# Substitutions in a minibinder against a polymerase beta nucleotidyltransferase domain

The target is a bacterial polymerase beta nucleotidyltransferase domain-containing protein.

Target sequence: MGLKTFDISLWEKAIEDEYKKREKERLEILQKSVKTLKTYFKGKGVRRVFLAGSILEEGRFYPFSDIDVVVDGPIEGYFKTLSELEELLERSVDLIELEKCKFKDCIEKKGLKII

Starting binder sequence: GWRDEYRRILRELQAMAEGATPAEIIAAARRKLAELKERFVAEEIERMRAKGKDDSEEYARHRAAKRRKKVERIREYVQGQNDELLAILEAPLN

The predicted pose of the binder on its target:
């Protein structure tokens, strides 16, 4: 009845266009995150900073996805830092202290080291 | 992936179309997309729980609040996608 050949193409196009849009945004936010985090943590006494999680994975970063930021070193004021990062990145951040993380090896092997 | 799940639903709707009214096809689409939404949400919730972290009680409370907001954002995202796909199906039937 209403499911003709062109309707199939429109559904498939919508699915593919949404994927392409998400991937474009993932790469843009990744680039912004690298620049912002380098500037923010410069001179703050941390040893290393990584990006981790879905921002690094094709097809896995959605509009609801957090930016996972992992810090090796002292964070002066965890919640203040979290708030400032979320303001700068204009997106939800999951701020992870490496010393409290159960999956340190995964982050060190698969994370994107920024500092 | 989830793209394949949406494509599978389209194929299922096509298979029923010869023997169904337009209203029946739309009702099936709504049900199938709602079921996919719940599976998507459940999978994302499980991914959040798989993150391992030793938290103080204060951090745990903050994390629980952020998790609740994230679940609502996940639901809104999938509903938006489903609404767009339903609109594509409904347009030729009006």
């Amino acid at each position: 009845m209403g499911l003709k050949t062109f309707d199939i193409s429109l559904w498939e196009k919508a699915i593919e266009d949404e994927y392409k849009k998400r991937e474009k945004e993932r790469l843009e936010i990744l680039q912004k995150s690298v620049k912002t985090l380098k500037t923010y943590f410069k001179g703050k006494g941390v040893r290393r900073v990584f990006l981790a999680g879905s921002i690094l994975e094709e097809g896995r970063f959605y509009p609801f996805s957090d930016i996972d930021v992992v810090v090796d070193g002292p964070i002066e004021g965890y919640f203040k830092t979290l708030s400032e990062l979320e303001e700068l990145l204009e997106r939800s951040v999951d701020l992870i202290e490496l010393e409290k993380c159960k999956f340190k090896d995964c982050i060190e092997k698969k994370g994107l080291k920024i500092i | 992936g989830w793209r394949d799940e949406y494509r599978r639903i389209l194929r299922e709707l096509q298979a029923m179309a010869e023997g169904a009214t337009p209203a029946e096809i739309i009702a099936a689409a709504r049900r199938k997309l709602a079921e996919l939404k719940e599976r998507f949400v459940a999978e994302e919730i499980e991914r959040m729980r798989a993150k391992g972290k030793d938290d103080s009680e204060e951090y745990a409370r903050h994390r629980a609040a952020k998790r609740r907001k994230k679940v609502e954002r996940i639901r809104e995202y999938v509903q938006g996608q489903n609404d767009e796909l339903l609109a594509i199906l409904e347009a030729p039937l009006n």

All structures and outcomes here come from computational assessment of the interface, not from experiment.

## 1. Y59Q+P92Q

Both positions lie in binder helix 3, where Y59 rests against target Y78 and F79, and P92 against target D7. Engineered into the starting design, Y59Q+P92Q tightens predicted binding.

Both glutamines keep those neighbours, and Q59 adds a hydrogen bond to target E97. Binder D54 also gains a salt bridge to target K102, while binder K51 loses one to target D94. The bond to E97 plausibly helps, though neither substitution is tested alone. This variant becomes the reference, the design on which further substitutions are made.

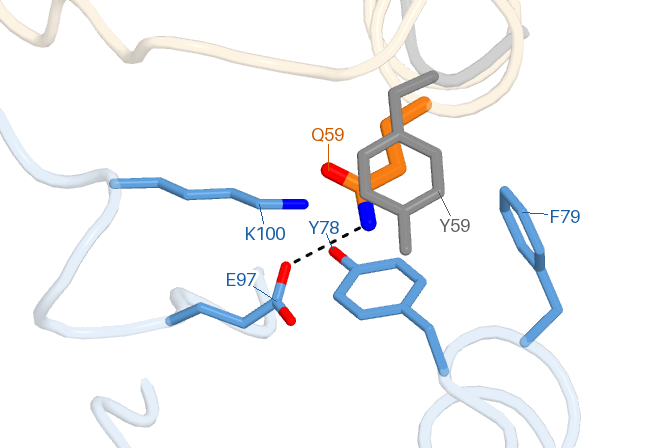
Y59Q, with the old side chain gray, the new one orange, and target Y78, F79, E97 and K100 blue. These views use one predicted model apiece and draw its polar contacts as dashes; the text follows the consensus of the predictions, so the two can differ.

## 2. Y6I+Q59A

Binder Y6, in helix 1, touches target I15, while Q59 engages target Y78, F79 and E97. If Y6I+Q59A is applied, binding is predicted to go down.

I6 keeps I15 and reaches target W11, but A59 has no lasting contact. The links from binder D54 to target K102 and binder R63 to target Y78 also disappear. Alanine is probably too short for this site, although Y6I may share the cost. The reference stays.

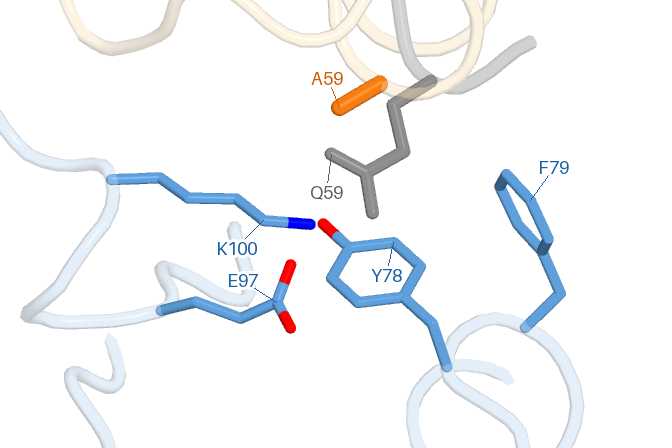
Q59A with target Y78, F79, E97 and K100.

## 3. E58F+K66L

In helix 3, E58 lies against target F79. K66 forms a salt bridge with target E86 and hydrogen bonds with target S92 and the V93 backbone. With E58F+K66L, the modelled affinity falls.

F58 still meets F79, whereas L66 makes no stable contact, and the binder loop at G52 and K53 loses contacts too. Leucine cannot replace lysine's charged, hydrogen-donating tip, a likely cause that cannot be separated from E58F. Neither substitution is kept.

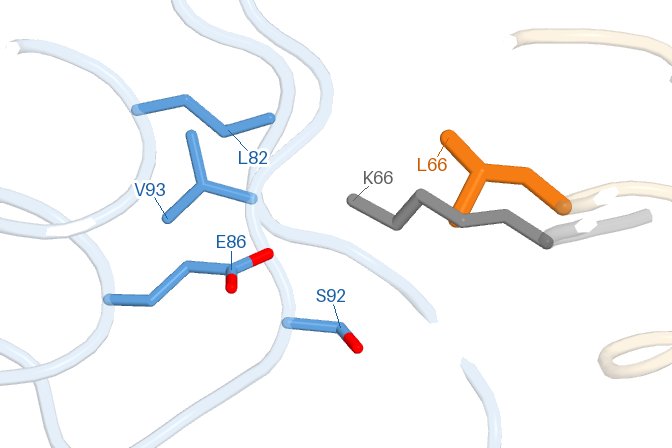
K66L with target L82, E86, S92 and V93.

## 4. R73E+E84R

Binder R73, in helix 3, leans on target F64 and hydrogen bonds to its backbone. Further along, E84 only grazes target A14. Built into the reference, R73E+E84R preserves predicted binding.

E73 nearly lets go of F64, but binder K70 now bonds to that backbone, and R84 settles against A14 with a hydrogen bond to its backbone. These gains may offset the loss. The reference is unchanged.

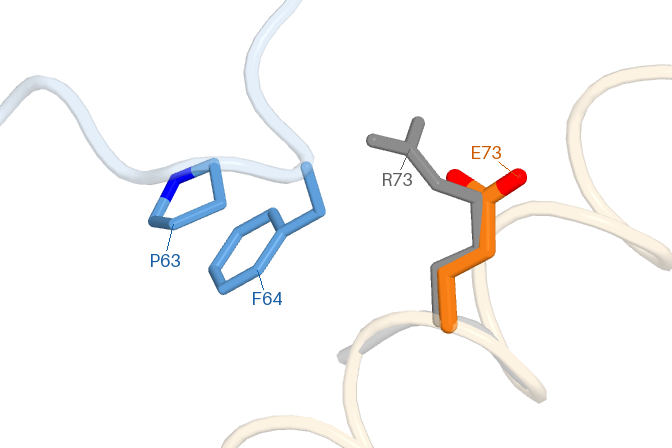
R73E with target P63 and F64.

## 5. R47Y+L89Y

R47, in helix 2, sits near the like charge of target R60. L89, in helix 3, brushes target W11. If R47Y+L89Y is applied, binding is expected to go down.

Y47 skims target G53, S54, E57 and R60, and Y89 lies against target F6 and W11. Removing a repulsion and adding aromatic contact both look helpful, so the contacts do not explain the decline. The pair is dropped.

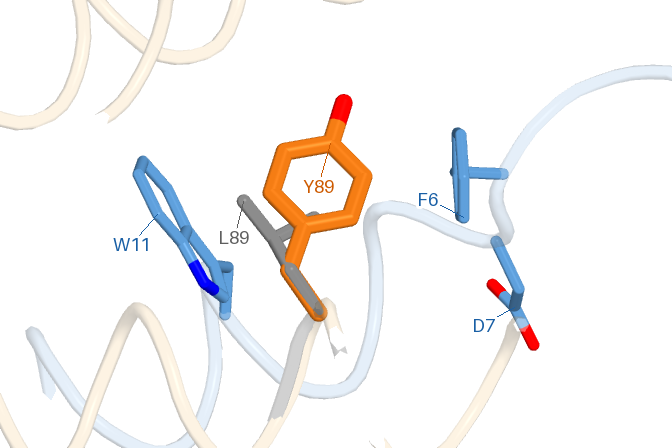
L89Y with target F6, D7 and W11.

## 6. A50V

A50, at the end of helix 2, makes marginal contact with target F103. With A50V, the computed affinity stays about where it was.

V50 only grazes target K102. The adjoining binder loop loses backbone hydrogen bonds to target K100 and K102 and a salt bridge to target D94, while binder L93 gains contact with target F6. Valine apparently finds no pocket to fill, and it is not carried forward.

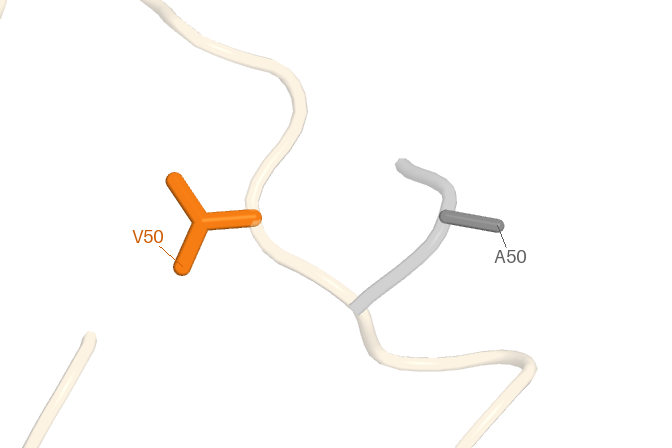
A50V, with the old binder laid onto the new pose and no target residue near enough to draw.

## 7. W2L

W2, at the start of helix 1, hardly reaches target Y62. Engineered into the reference, W2L tightens modelled binding.

L2 sits against Y62 and forms a backbone hydrogen bond with it. Binder L10 gains target E12, although binder E44 and Y77 ease away from target F64 and Y62, respectively. The smaller hydrophobic side chain probably lets the helix end approach more closely. This variant becomes the reference.

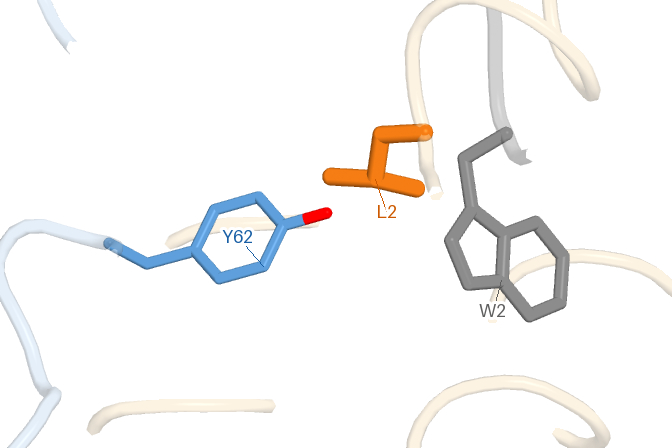
W2L with target Y62.

## 8. A17T+L89F

A17, in helix 1, lightly touches target F6, against which binder L89 also rests. If A17T+L89F is applied, predicted binding stays essentially flat.

T17 merely brushes target L3 and F6, while F89 contacts both F6 and target W11. Leucine may already supply enough hydrophobic surface here. The reference stays.

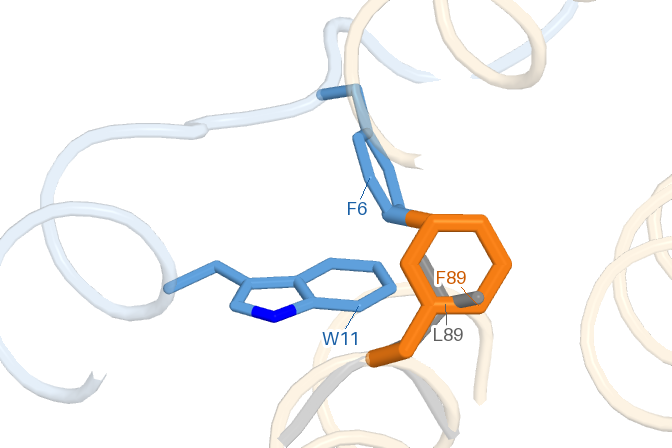
L89F with target F6 and W11.

## 9. L89M

Binder L89, beside target F6, now changes alone. With L89M, the predicted affinity holds roughly steady.

The flexible methionine spans target F6 and W11, as phenylalanine does. Reaching W11 from this position seems to add little, so leucine remains.

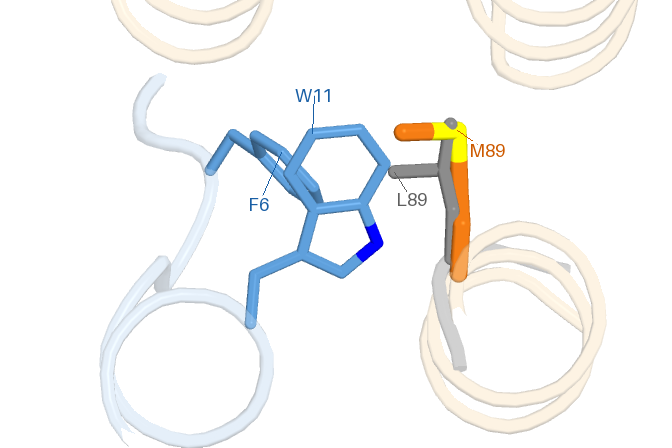
L89M with target F6 and W11.

## 10. K53E+D54N

In the loop between helices 2 and 3, K53 pairs with target D94 and touches target I96. D54 forms a salt bridge with target K102 and a backbone hydrogen bond with target K100. Introduced into the reference, K53E+D54N preserves computed binding.

E53 takes over the bridge to K102, and N54 still touches K100, but the loop's backbone bonds to both lysines vanish. The loop appears able to trade charged partners at little cost. Neither substitution is kept.

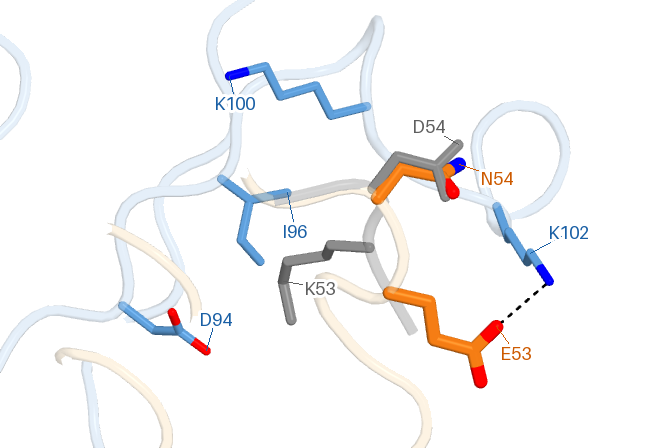
K53E+D54N with target D94, I96, K100 and K102.

## 11. R63L

R63, in helix 3, makes a salt bridge to target D94 and hydrogen bonds to target Y78 and the L95 backbone. If R63L is applied, binding is expected to stay about flat.

L63 scarcely reaches D94, and binder K66 loses its bond to target S92, while binder Y77 regains target Y62. The contacts do not explain why so much polar bonding is dispensable. The reference keeps arginine.

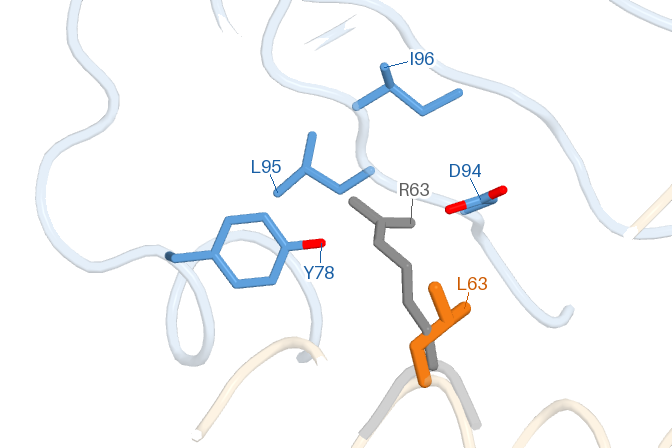
R63L with target Y78, D94, L95 and I96.

## 12. Q92R

Q92, near the end of helix 3, touches target D7 and hydrogen bonds to its backbone. With Q92R, the modelled affinity is little changed.

R92 exchanges that bond for a salt bridge to D7 and also reaches target L10. One polar interaction probably stands in for the other. Glutamine stays.

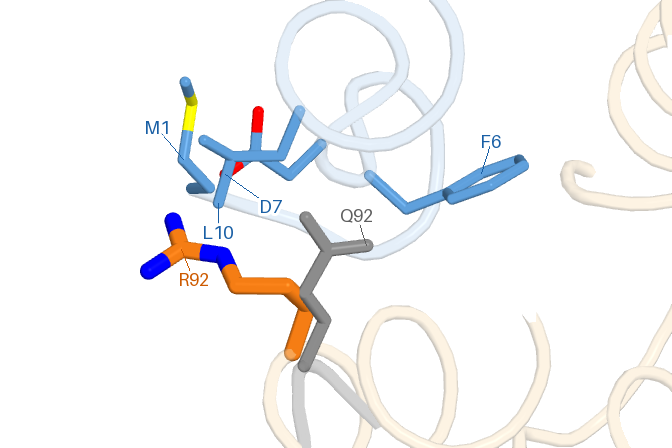
Q92R with target M1, F6, D7 and L10.

## 13. L85H

L85, in helix 3, rests on target W11. Engineered into the reference, L85H preserves predicted binding.

H85 hydrogen bonds to W11 and extends its contact to target A14 and I15. The cost of removing water from a polar ring may cancel these gains. The reference is unchanged.

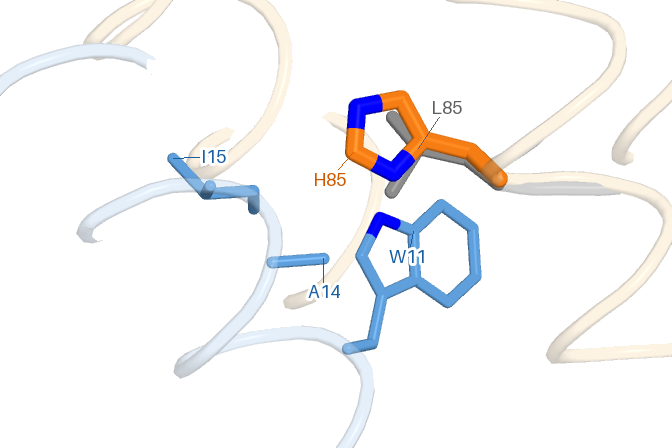
L85H with target W11, A14 and I15.

## 14. E44S

E44, in helix 2, has only glancing contact with target F64. If E44S is applied, computed binding stays roughly level.

S44 has no persistent partner, while binder Y77 gains contact with target E18 and Y62. The glutamate probably contributes little to begin with. Serine is not adopted.

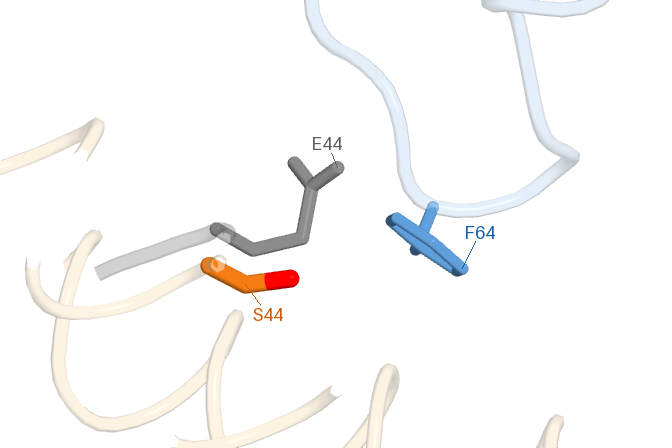
E44S with target F64.

## 15. K51Y+Q81E

Binder loop residue K51 forms a salt bridge with target D68, and Q81, in helix 3, lies against target E18. With K51Y+Q81E, the predicted affinity stays about where it was.

Y51 nestles against target D68, I96 and C101 as the loop's contacts rearrange, while E81 brings a like charge near E18. Better packing may balance poorer electrostatics, or both changes may matter little. The reference stays.

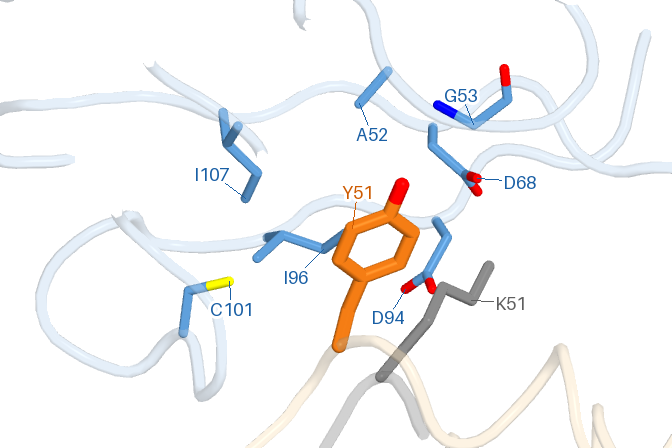
K51Y with surrounding target residues, including D68, D94, I96 and C101.

## 16. R3Y+Y77W

R3, in helix 1, touches target I15 and Y19 and pairs with target E16. Y77, in helix 3, hydrogen bonds to target E18 and rests on target P63 and F64. Built into the reference, R3Y+Y77W preserves modelled binding.

Y3 keeps the same neighbours, with a hydrogen bond replacing the salt bridge, and binder R7 switches from target E16 to E12. W77 loses its hydrogen bond but spreads onto target E18, R22 and Y62. Broader contact may only repay the lost polar interactions. Neither substitution is kept.

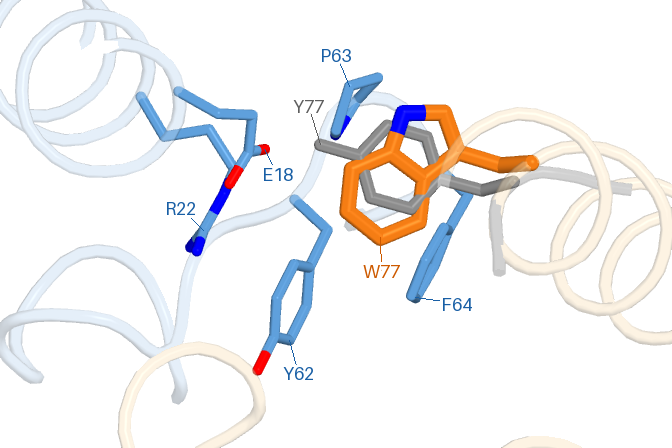
Y77W with target E18, R22, Y62, P63 and F64.

## 17. D54K+Q92E

Binder D54 pairs with target K102 and bonds to the target K100 backbone, while Q92 bonds to the target D7 backbone. If D54K+Q92E is applied, binding is predicted to stay nearly flat.

K54 loses the salt bridge but retains the backbone bond. E92 touches target F6 and sits near the like charge of D7. Water may screen the charges at both sites, which would fit the other variants there. The reference is unchanged.

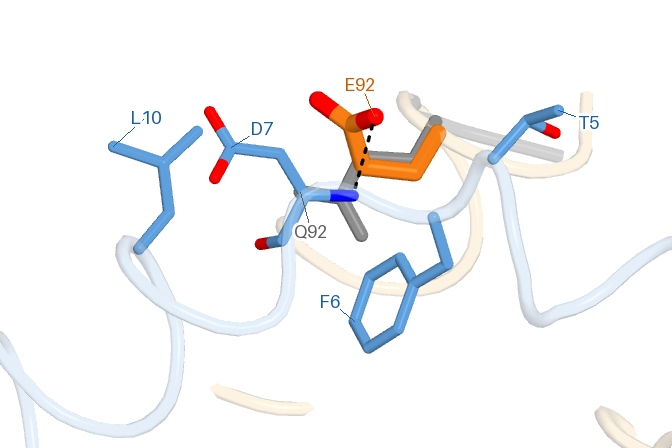
Q92E with target T5, F6, D7 and L10.

## 18. H62A

H62, in helix 3, lies against target F79 and L82. With H62A, the computed affinity remains about the same.

A62 keeps F79 but loses L82, and binder K66 loses its bond to target S92. The histidine ring appears to contribute little. The substitution is not carried forward.

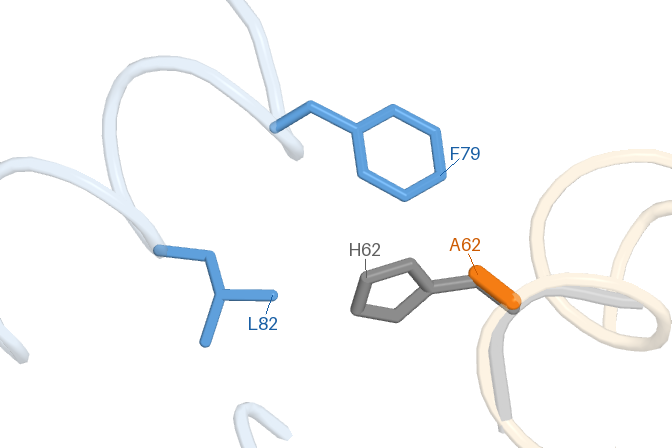
H62A with target F79 and L82.

## Overall result

The best design carries W2L+Y59Q+P92Q. It is predicted to bind far better than the starting design, and its interface is modelled with confidence.

Final binder sequence: GLRDEYRRILRELQAMAEGATPAEIIAAARRKLAELKERFVAEEIERMRAKGKDDSEEQARHRAAKRRKKVERIREYVQGQNDELLAILEAQLN

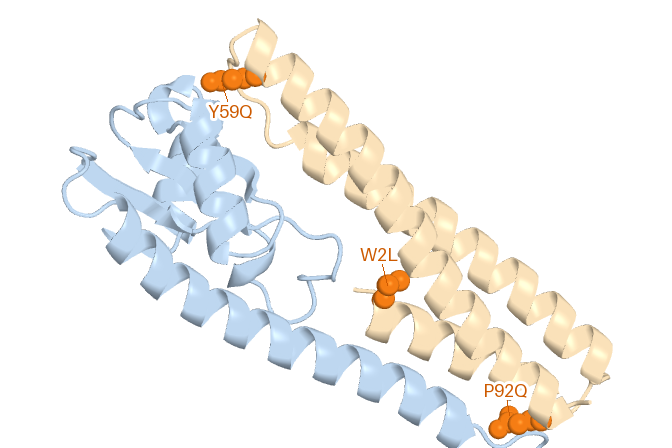
The whole final complex, with the target pale blue, the binder pale orange and the side chains that differ from the start as orange spheres.

## What this target wants from a binder

The modelled interface combines hydrophobic patches with acidic sites. Binder L10, L13, L33, L85, L89 and L93 cover target F6 and W11, while binder F40, I74 and Y77 gather around target F64. Binder R3 and R7 pair with target E16, and binder K70 with target D66. Many of these positions are never varied, so their importance is inferred from structure alone.

The predictions most clearly favor leucine over bulky tryptophan at binder position 2, next to target Y62. On the evidence of paired substitutions, they also favor glutamine at 59, which can touch target Y78 and F79 while bonding to E97, and lysine at 66, facing target E86 and the V93 backbone. Binder positions 44, 50, 62, 63, 85 and 92 tolerate the single changes tried, and the loop accepts charge reversals at 53 and 54.

The combinations to avoid, by these predictions, are Y6I+Q59A, E58F+K66L and R47Y+L89Y. Position 89 accepts phenylalanine and methionine, so the trouble with that last pair may lie in the tyrosine hydroxyl or at position 47. Extra contacts alone are a poor guide, since larger side chains often touch more of this target without improving predicted binding.